A nanobody against a STAS-like protein, step by step

The starting design was a 123-residue nanobody modelled against a mostly helical face of its target, a STAS-like domain-containing protein from Pasteurellaceae.

Target sequence: MNTIIVEDLIGSQIAVSMPLGDKLHEKIIESFSSQEMVELNFINIDTYATPFFNASIGRLLKDYSIIELQEKLKFTNISEGGRNLLNRVIANAIEFYKNPDEIKKYVNELGEV

Starting nanobody: DVQLVESGGGLVQPGGSLRLSCVASGFDISDHAMGWVRQAPGKGLEWVSDIYFTDLKLYADSVKGRFAISRDNAKNTLYLQMNRLKPEDTAVYYCARHSHRKGSPGGYVIDIAGQGTQVTVSS

In silico complex, binder last:
């Protein structure tokens, strides 16, 4: 497992800005080349905002499905408030990138279990 | 051994409620995209709901506001609370573990499913 300590990467306990989100995004993409699961460790992050999560995580939904991200990412030590915000960001990103029906299509086309 | 075992199905009147359970063994459900799919008589599989890494939950339009997916990671158990049931909800319901597969339609497959539990909504 490849671990990114978010505070160490962004140099702050305050994860609110798009530029800091961009730093995390670039590190995540770099880490995806290793084939290992990437742990995003949010220890000591005190504050989150939508621009940070849009830039870091939401943008991944342009190229990666939610099921693919489930297999590539693990979130640790994120606060309840941070988790709720992240979930809203991810849900909005799924709608924004126009893939809300891919899960339905995939299941319907297999036809078996 | 990797296994999913569903329970909680039955016969219920329209407007009623049921709670489905799915006990997983051989893996931790918190590590996977988990969900429910259903198959009505004579039809293909239909996606119902998924739950993902941060308890992000997604629902098919046909069940939004009526069904609630949840999990208890300590019990390694997935749930589907079904409310305001309609005759068109009649189906065999399967608990499923999803995985990514390049080349599949949409990039997803069901790699493990249970035996299913029958839900019948009839007046």
């Amino acid at each position: 497992m490849n671990t990114i300590i978010v505070e160490d990467l962004i140099g702050s306990q305050i994860a609110v800005s798009m530029p800091l989100g961009d730093k995390l995004h670039e590190k995540i993409i770099e880490s995806f080349s290793s084939q290992e699961m990437v742990e995003l460790n949010f220890i000591n992050i005190d504050t989150y905002a939508t621009p940070f999560f849009n830039a870091s995580i939401g943008r991944l939904l342009k190229d990666y499905s939610i099921i693919e991200l489930q297999e590539k990412l693990k979130f640790t030590n994120i606060s309840e408030g941070g988790r709720n915000l992240l979930n809203r960001v991810i849900a909005n990103a799924i709608e924004f990138y126009k893939n809300p029906d891919e899960i339905k299509k995939y299941v319907n086309e297999l036809g078996e279990v | 051994d990797v296994q999913l075992v569903e329970s909680g199905g039955g016969l219920v009147q329209p407007g009623g409620s049921l709670r489905l359970s799915c006990v997983a063994s051989g893996f931790d459900i918190s590590d996977h995209a988990m969900g429910w799919v259903r198959q009505a008589p004579g039809k293909g599989l239909e996606w119902v709901s998924d739950i993902y890494f941060t308890d992000l939950k997604l629902y098919a339009d046909s069940v939004k506001g009526r069904f609630a997916i949840s999990r208890d990671n300590a019990k390694n158990t997935l749930y589907l609370q079904m409310n305001r049931l309609k005759p068109e909800d009649t189906a065999v319901y399967y608990c499923a573990r999803h995985s990514h597969r390049k080349g599949s339609p949409g990039g997803y497959v069901i790699d493990i499913a249970g035996q299913g539990t029958q839900v019948t909504v009839s007046s």

All structures and binding outcomes here were predictions, with no measurements behind them. Residues are numbered sequentially along each chain, not by an antibody scheme.

The binder's Y52, F53, T54 and L56 lay across a patch that included the target's I66, L69, F75, N87 and I90. Its H98, H100 and Y108 gathered around target I67, E68 and E71, while L45, W47, Y94 and P105 met the target's C-terminal stretch. Each step altered the running best, initially this design.

The first step changed Y to F at position 52, F to T at 53 and H to Y at 100. Y52 had touched target I66, F53 had nestled among target I66, L69, Q70, F75 and I90, and H100 had met target E68 and E71. Versus the running best, the variant was predicted to bind far worse. No reliable pose emerged. Losing the large ring at 53 was a plausible cause, though it was not tested alone.

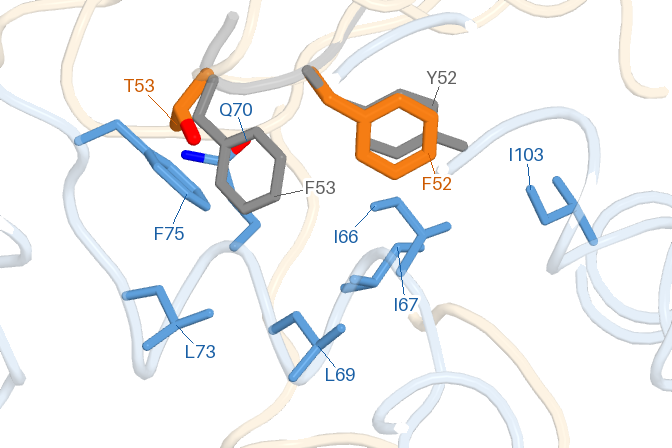
F to T at 53 and Y to F at 52, overlaid on the earlier pose near target I66, L69 and F75, with old side chains gray, new ones orange and target residues blue. Throughout, dashed lines are the polar contacts of just the one model drawn; the text goes by what most predictions agree on, which may be fewer bonds.

The second step changed Y to I at position 52, L to G at 56 and Y to L at 108. On the target, Y52 had contacted I66, L56 had contacted I66, N87 and I90, and Y108 had contacted I67 and Y106. This variant was expected to show much weaker binding than the running best. It could not be placed with confidence, perhaps because three smaller side chains gave up too much nonpolar surface.

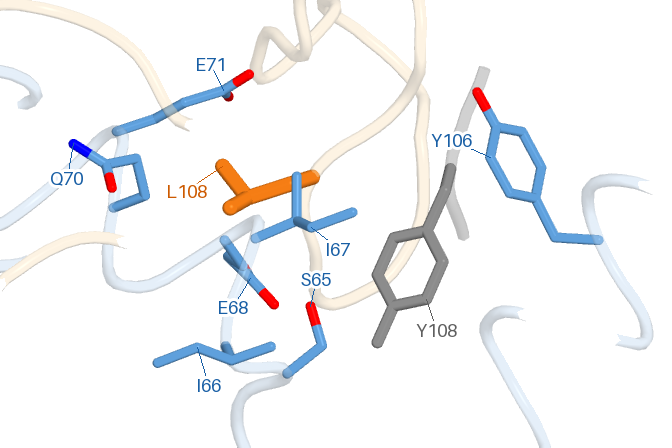
Y to L at 108, overlaid on the earlier pose near target I67 and Y106.

The third step changed T to N at position 54, Y to F at 108 and I to V at 110. T54 had touched target F75 and R83 and hydrogen-bonded to R83 and N87. Y108 had rested on target I67 and Y106, and I110 had grazed target L110 and V113. The resulting binder was predicted to grip far less firmly than the running best. Its pose was uncertain, leaving no contacts to explain the loss.

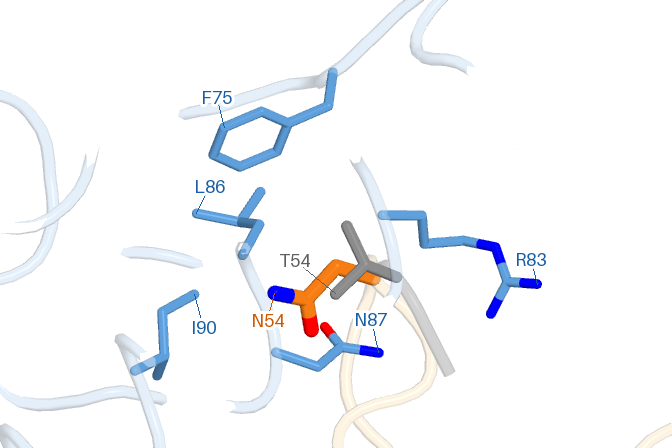
T to N at 54, overlaid on the earlier pose near target F75, R83 and N87.

The fourth step changed Y to I at position 52, H to Y at 100 and Y to F at 108, residues that had leaned respectively on target I66, on E68, and on I67 and Y106. Judged against the running best, the set diminished predicted binding. I52 kept target I66, Y100 added target I67 and F108 added target I103, while binder L45 lost target E112. These contacts identified no clear culprit, and the starting design stayed.

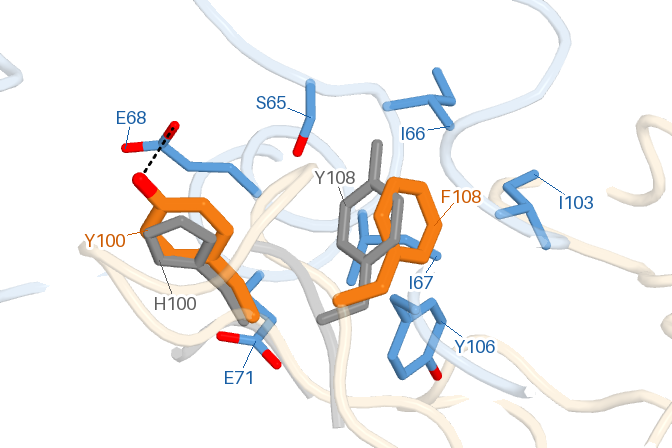
Y to F at 108 and H to Y at 100, with target I67, E68, I103 and Y106.

The fifth step changed only T to V at position 54, where threonine had sat against target F75 and R83 with a side-chain hydrogen bond to N87. Given this substitution, binding was expected to improve, and the variant became the running best. V54 touched target R83, L86 and N87 and kept a backbone hydrogen bond to N87. Binder D55 gained a backbone bond to that same residue and L56 reached target A91, though P105 left target E109. Valine replaces threonine's hydroxyl with a methyl group, which may have suited the nonpolar target L86.

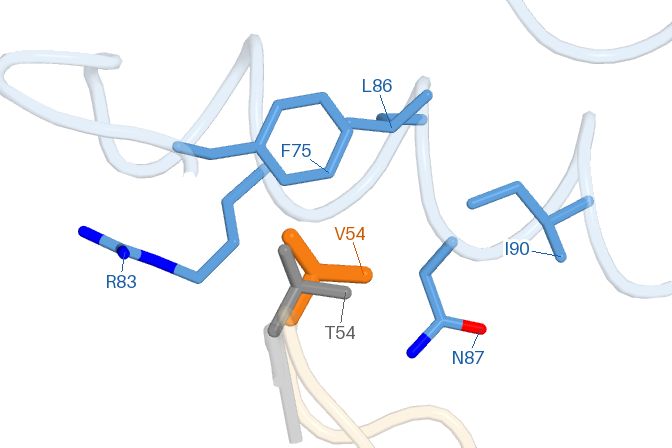
T to V at 54, with target R83, L86 and N87.

The sixth step changed H to Y at position 100, where histidine by then touched target I67 and E68 and made a backbone hydrogen bond to E71. The predicted verdict was a gain, and the substitution was kept. Tyrosine had the same partners, while binder V54 lost target R83. The larger ring may have covered the same surface more fully. This substitution had appeared in two losing combinations, a reminder that a group's result need not hold for each member.

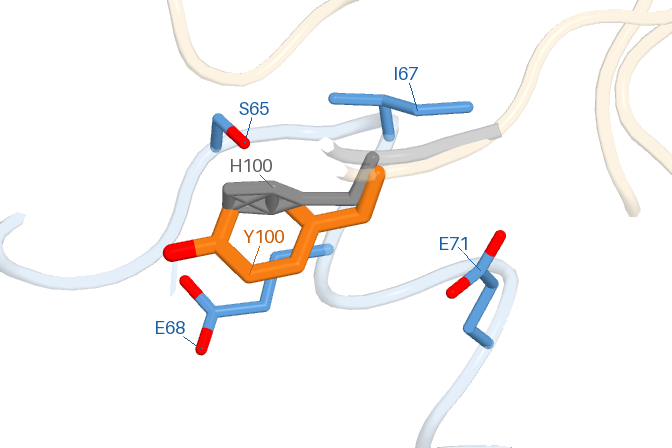
H to Y at 100, with target I67, E68 and E71.

The seventh step changed S to D at position 30, H to R at 98 and Y to R at 108. S30 had lacked a stable contact, H98 had brushed target I67, E71 and Y106, and Y108 had lain against target I67 and Y106. Versus the running best, the variant was predicted to bind better, and all three substitutions were carried forward. D30 found no lasting partner, R98 grazed target I67 and E71, and binder A33 gained target Q70. R108 touched target I67 and K105, despite the lysine's like charge. The arginines may have complemented nearby target glutamates, but no single substitution could be credited.

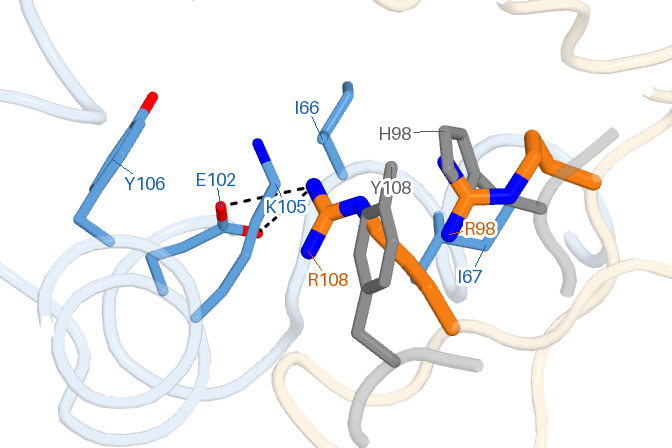
Y to R at 108 and H to R at 98, with target I67, E102, K105 and Y106.

The eighth step changed S to I at position 99, which had only skimmed target I67 and E71. The variant was expected to bind on par with the running best and was set aside. Although binder F53 picked up target I90, isoleucine remained as peripheral as serine, suggesting that its extra bulk found little to cover.

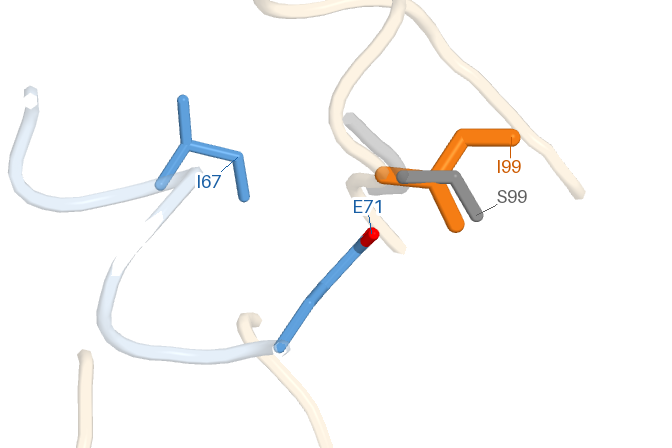
S to I at 99, with target I67 and E71.

The ninth step changed Y to E at position 59, which had no persistent target contact. This yielded a binder predicted to grip about as firmly as the running best, which was retained. Glutamate made no stable contact either, so its charge was probably too remote to matter. Binder P105 gained target Y106 without evident benefit.

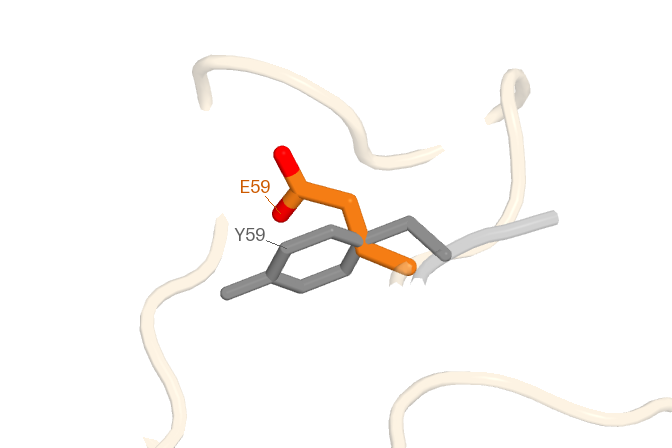
Y to E at 59, with no target residue close enough to draw.

The tenth step changed the same unengaged residue, Y to F at position 59. Judged against the running best, it conferred essentially no change in predicted binding and was not kept. F59 also stayed off the target, although binder V54 reached target F75. Two such different replacements suggested that position 59 contributed little.

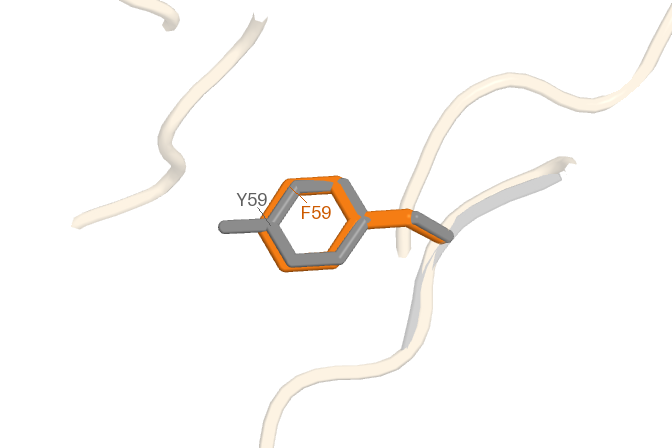
Y to F at 59, with no target residue within drawing range.

The eleventh step changed L to F at position 56, where leucine had touched target I66, I90 and A91. Given this substitution, expected binding was about unaltered, and leucine stayed. F56 added target I94 and N87, with a backbone hydrogen bond to the latter, and binder D31 formed a salt bridge with target K74. However, V54 lost its packing against target N87 and D55 its bond there, so gains and losses may have cancelled.

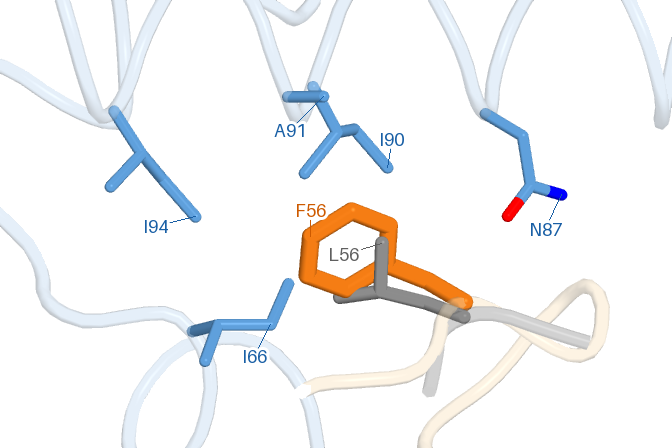
L to F at 56, with target I66, N87, I90, A91 and I94.

The twelfth step changed V to F at position 54, L to R at 58 and R to F at 108. V54 had touched target L86 and N87, L58 had grazed target I66 and I94, and R108 had met target I67 and K105. The computed verdict was a large loss against the running best. F54 added target F75, R83 and I90, R58 formed a salt bridge with target E102, and F108 lay on target S65 and I67. Yet the pose shifted, and binder A33 lost target Q70. The new side chains may have won local contacts at the expense of overall fit.

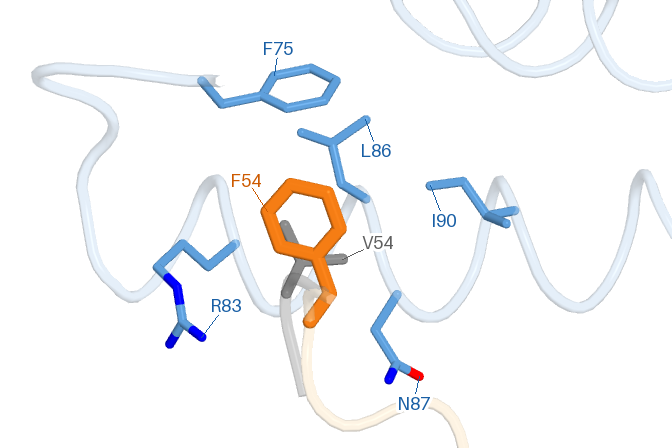
V to F at 54, with target F75, R83, L86, N87 and I90.

The thirteenth step changed V back to T at position 54, beside target L86 and N87. Versus the running best, the variant was predicted to bind about equally well, and valine stayed. Threonine recovered target F75, R83 and its side-chain bond to N87, while binder D55 lost its backbone bond. Valine's earlier advantage therefore seemed to depend on the surrounding sequence.

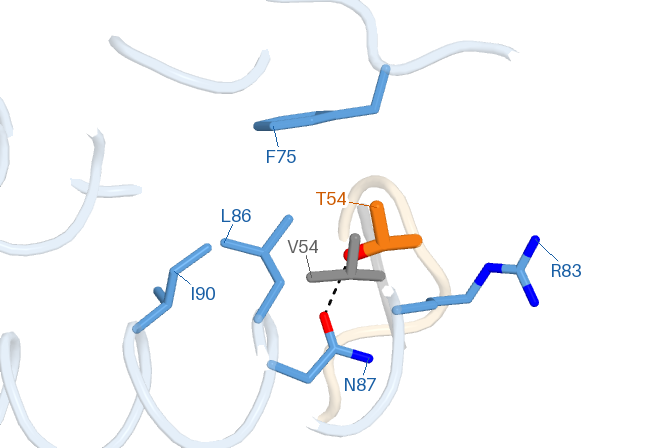
V to T at 54, with target F75, R83, L86 and N87.

The fourteenth step changed D to L at position 55, which had made a backbone hydrogen bond to target N87. The variant was expected to show weaker binding than the running best. That bond survived and binder V54 gained target R83, so the contacts did not explain the decline. Aspartate may have offered a favorable charge near that arginine, or supported the loop's shape.

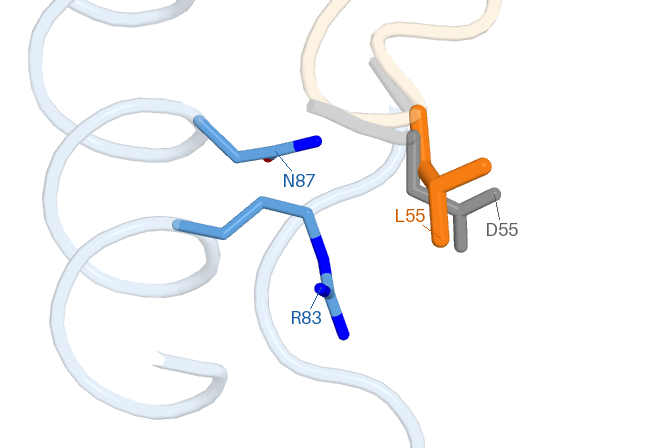
D to L at 55, with target R83 and N87.

The fifteenth step changed H to Y at position 32, which had lightly touched target Q70. The resulting binder was modelled as gripping about as firmly as the running best and was not adopted. Tyrosine made the same glancing contact, probably too slight for the type of ring to matter.

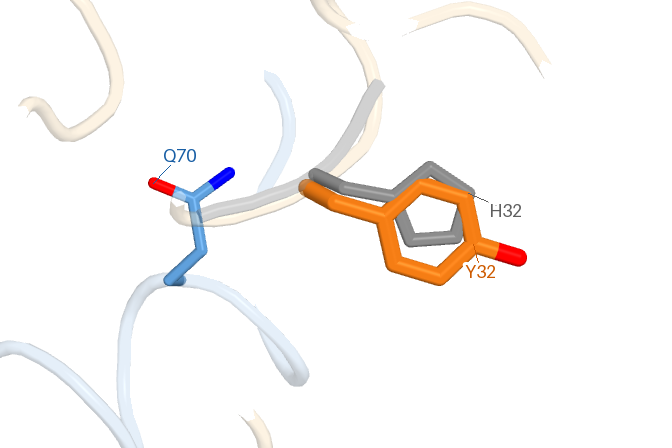
H to Y at 32, with target Q70.

The sixteenth step changed F to Y at position 53, P to L at 105 and R to H at 108. F53 had sat among target I66, L69, Q70 and F75, P105 had grazed target N108, and R108 had touched target I67 and K105. Judged against the running best, the set greatly diminished predicted binding. Y53 hydrogen-bonded to the backbone of target L69 but lost I66, L105 brushed target Y106 and E109, and H108 hydrogen-bonded to target S65 while touching I67 and Y106. Burying a hydroxyl at 53 may have been costly, though the other substitutions could have contributed.

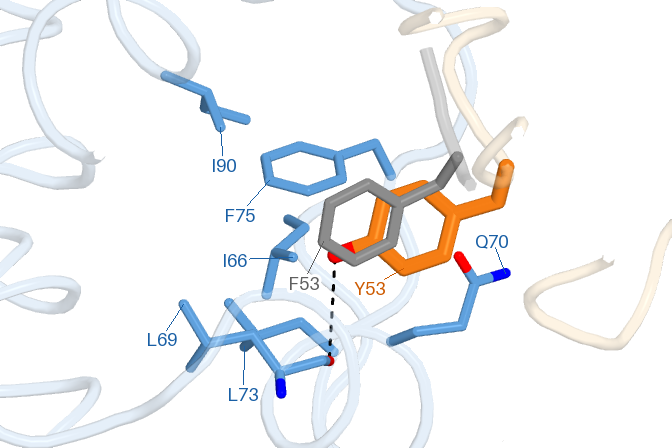
F to Y at 53, with target I66, L69, Q70 and F75.

The overall best was the design from the seventh step, predicted to bind far better than the start, with a confidently modelled interface. It carried S to D at position 30, T to V at 54, H to R at 98, H to Y at 100 and Y to R at 108.

Final nanobody: DVQLVESGGGLVQPGGSLRLSCVASGFDIDDHAMGWVRQAPGKGLEWVSDIYFVDLKLYADSVKGRFAISRDNAKNTLYLQMNRLKPEDTAVYYCARRSYRKGSPGGRVIDIAGQGTQVTVSS

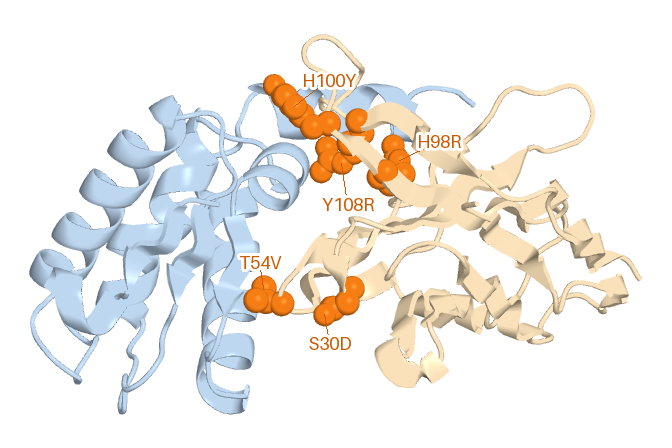
The whole final complex, with the target pale blue, the binder pale orange and side chains that differ from the start as orange spheres.

Against this target, the predictions favored aromatic and nonpolar side chains over I66, L69, F75 and I90, supplied by binder Y52, F53 and L56, with phenylalanine tolerated at 56. They favored a small branched residue at 54 and aspartate over leucine at 55, with backbone hydrogen bonds to target N87. Around target I67, E68 and E71 they favored tyrosine at 100, while arginines at 98 and 108 were supported only together with D30. Binder A33 and W47 completed the interface at target Q70 and Y106, and the substitutions tried at 32, 59 and 99 brought no predicted benefit. The predictions argued against shrinking or replacing several central side chains at once, and against trusting extra contacts without checking that the overall fit has survived.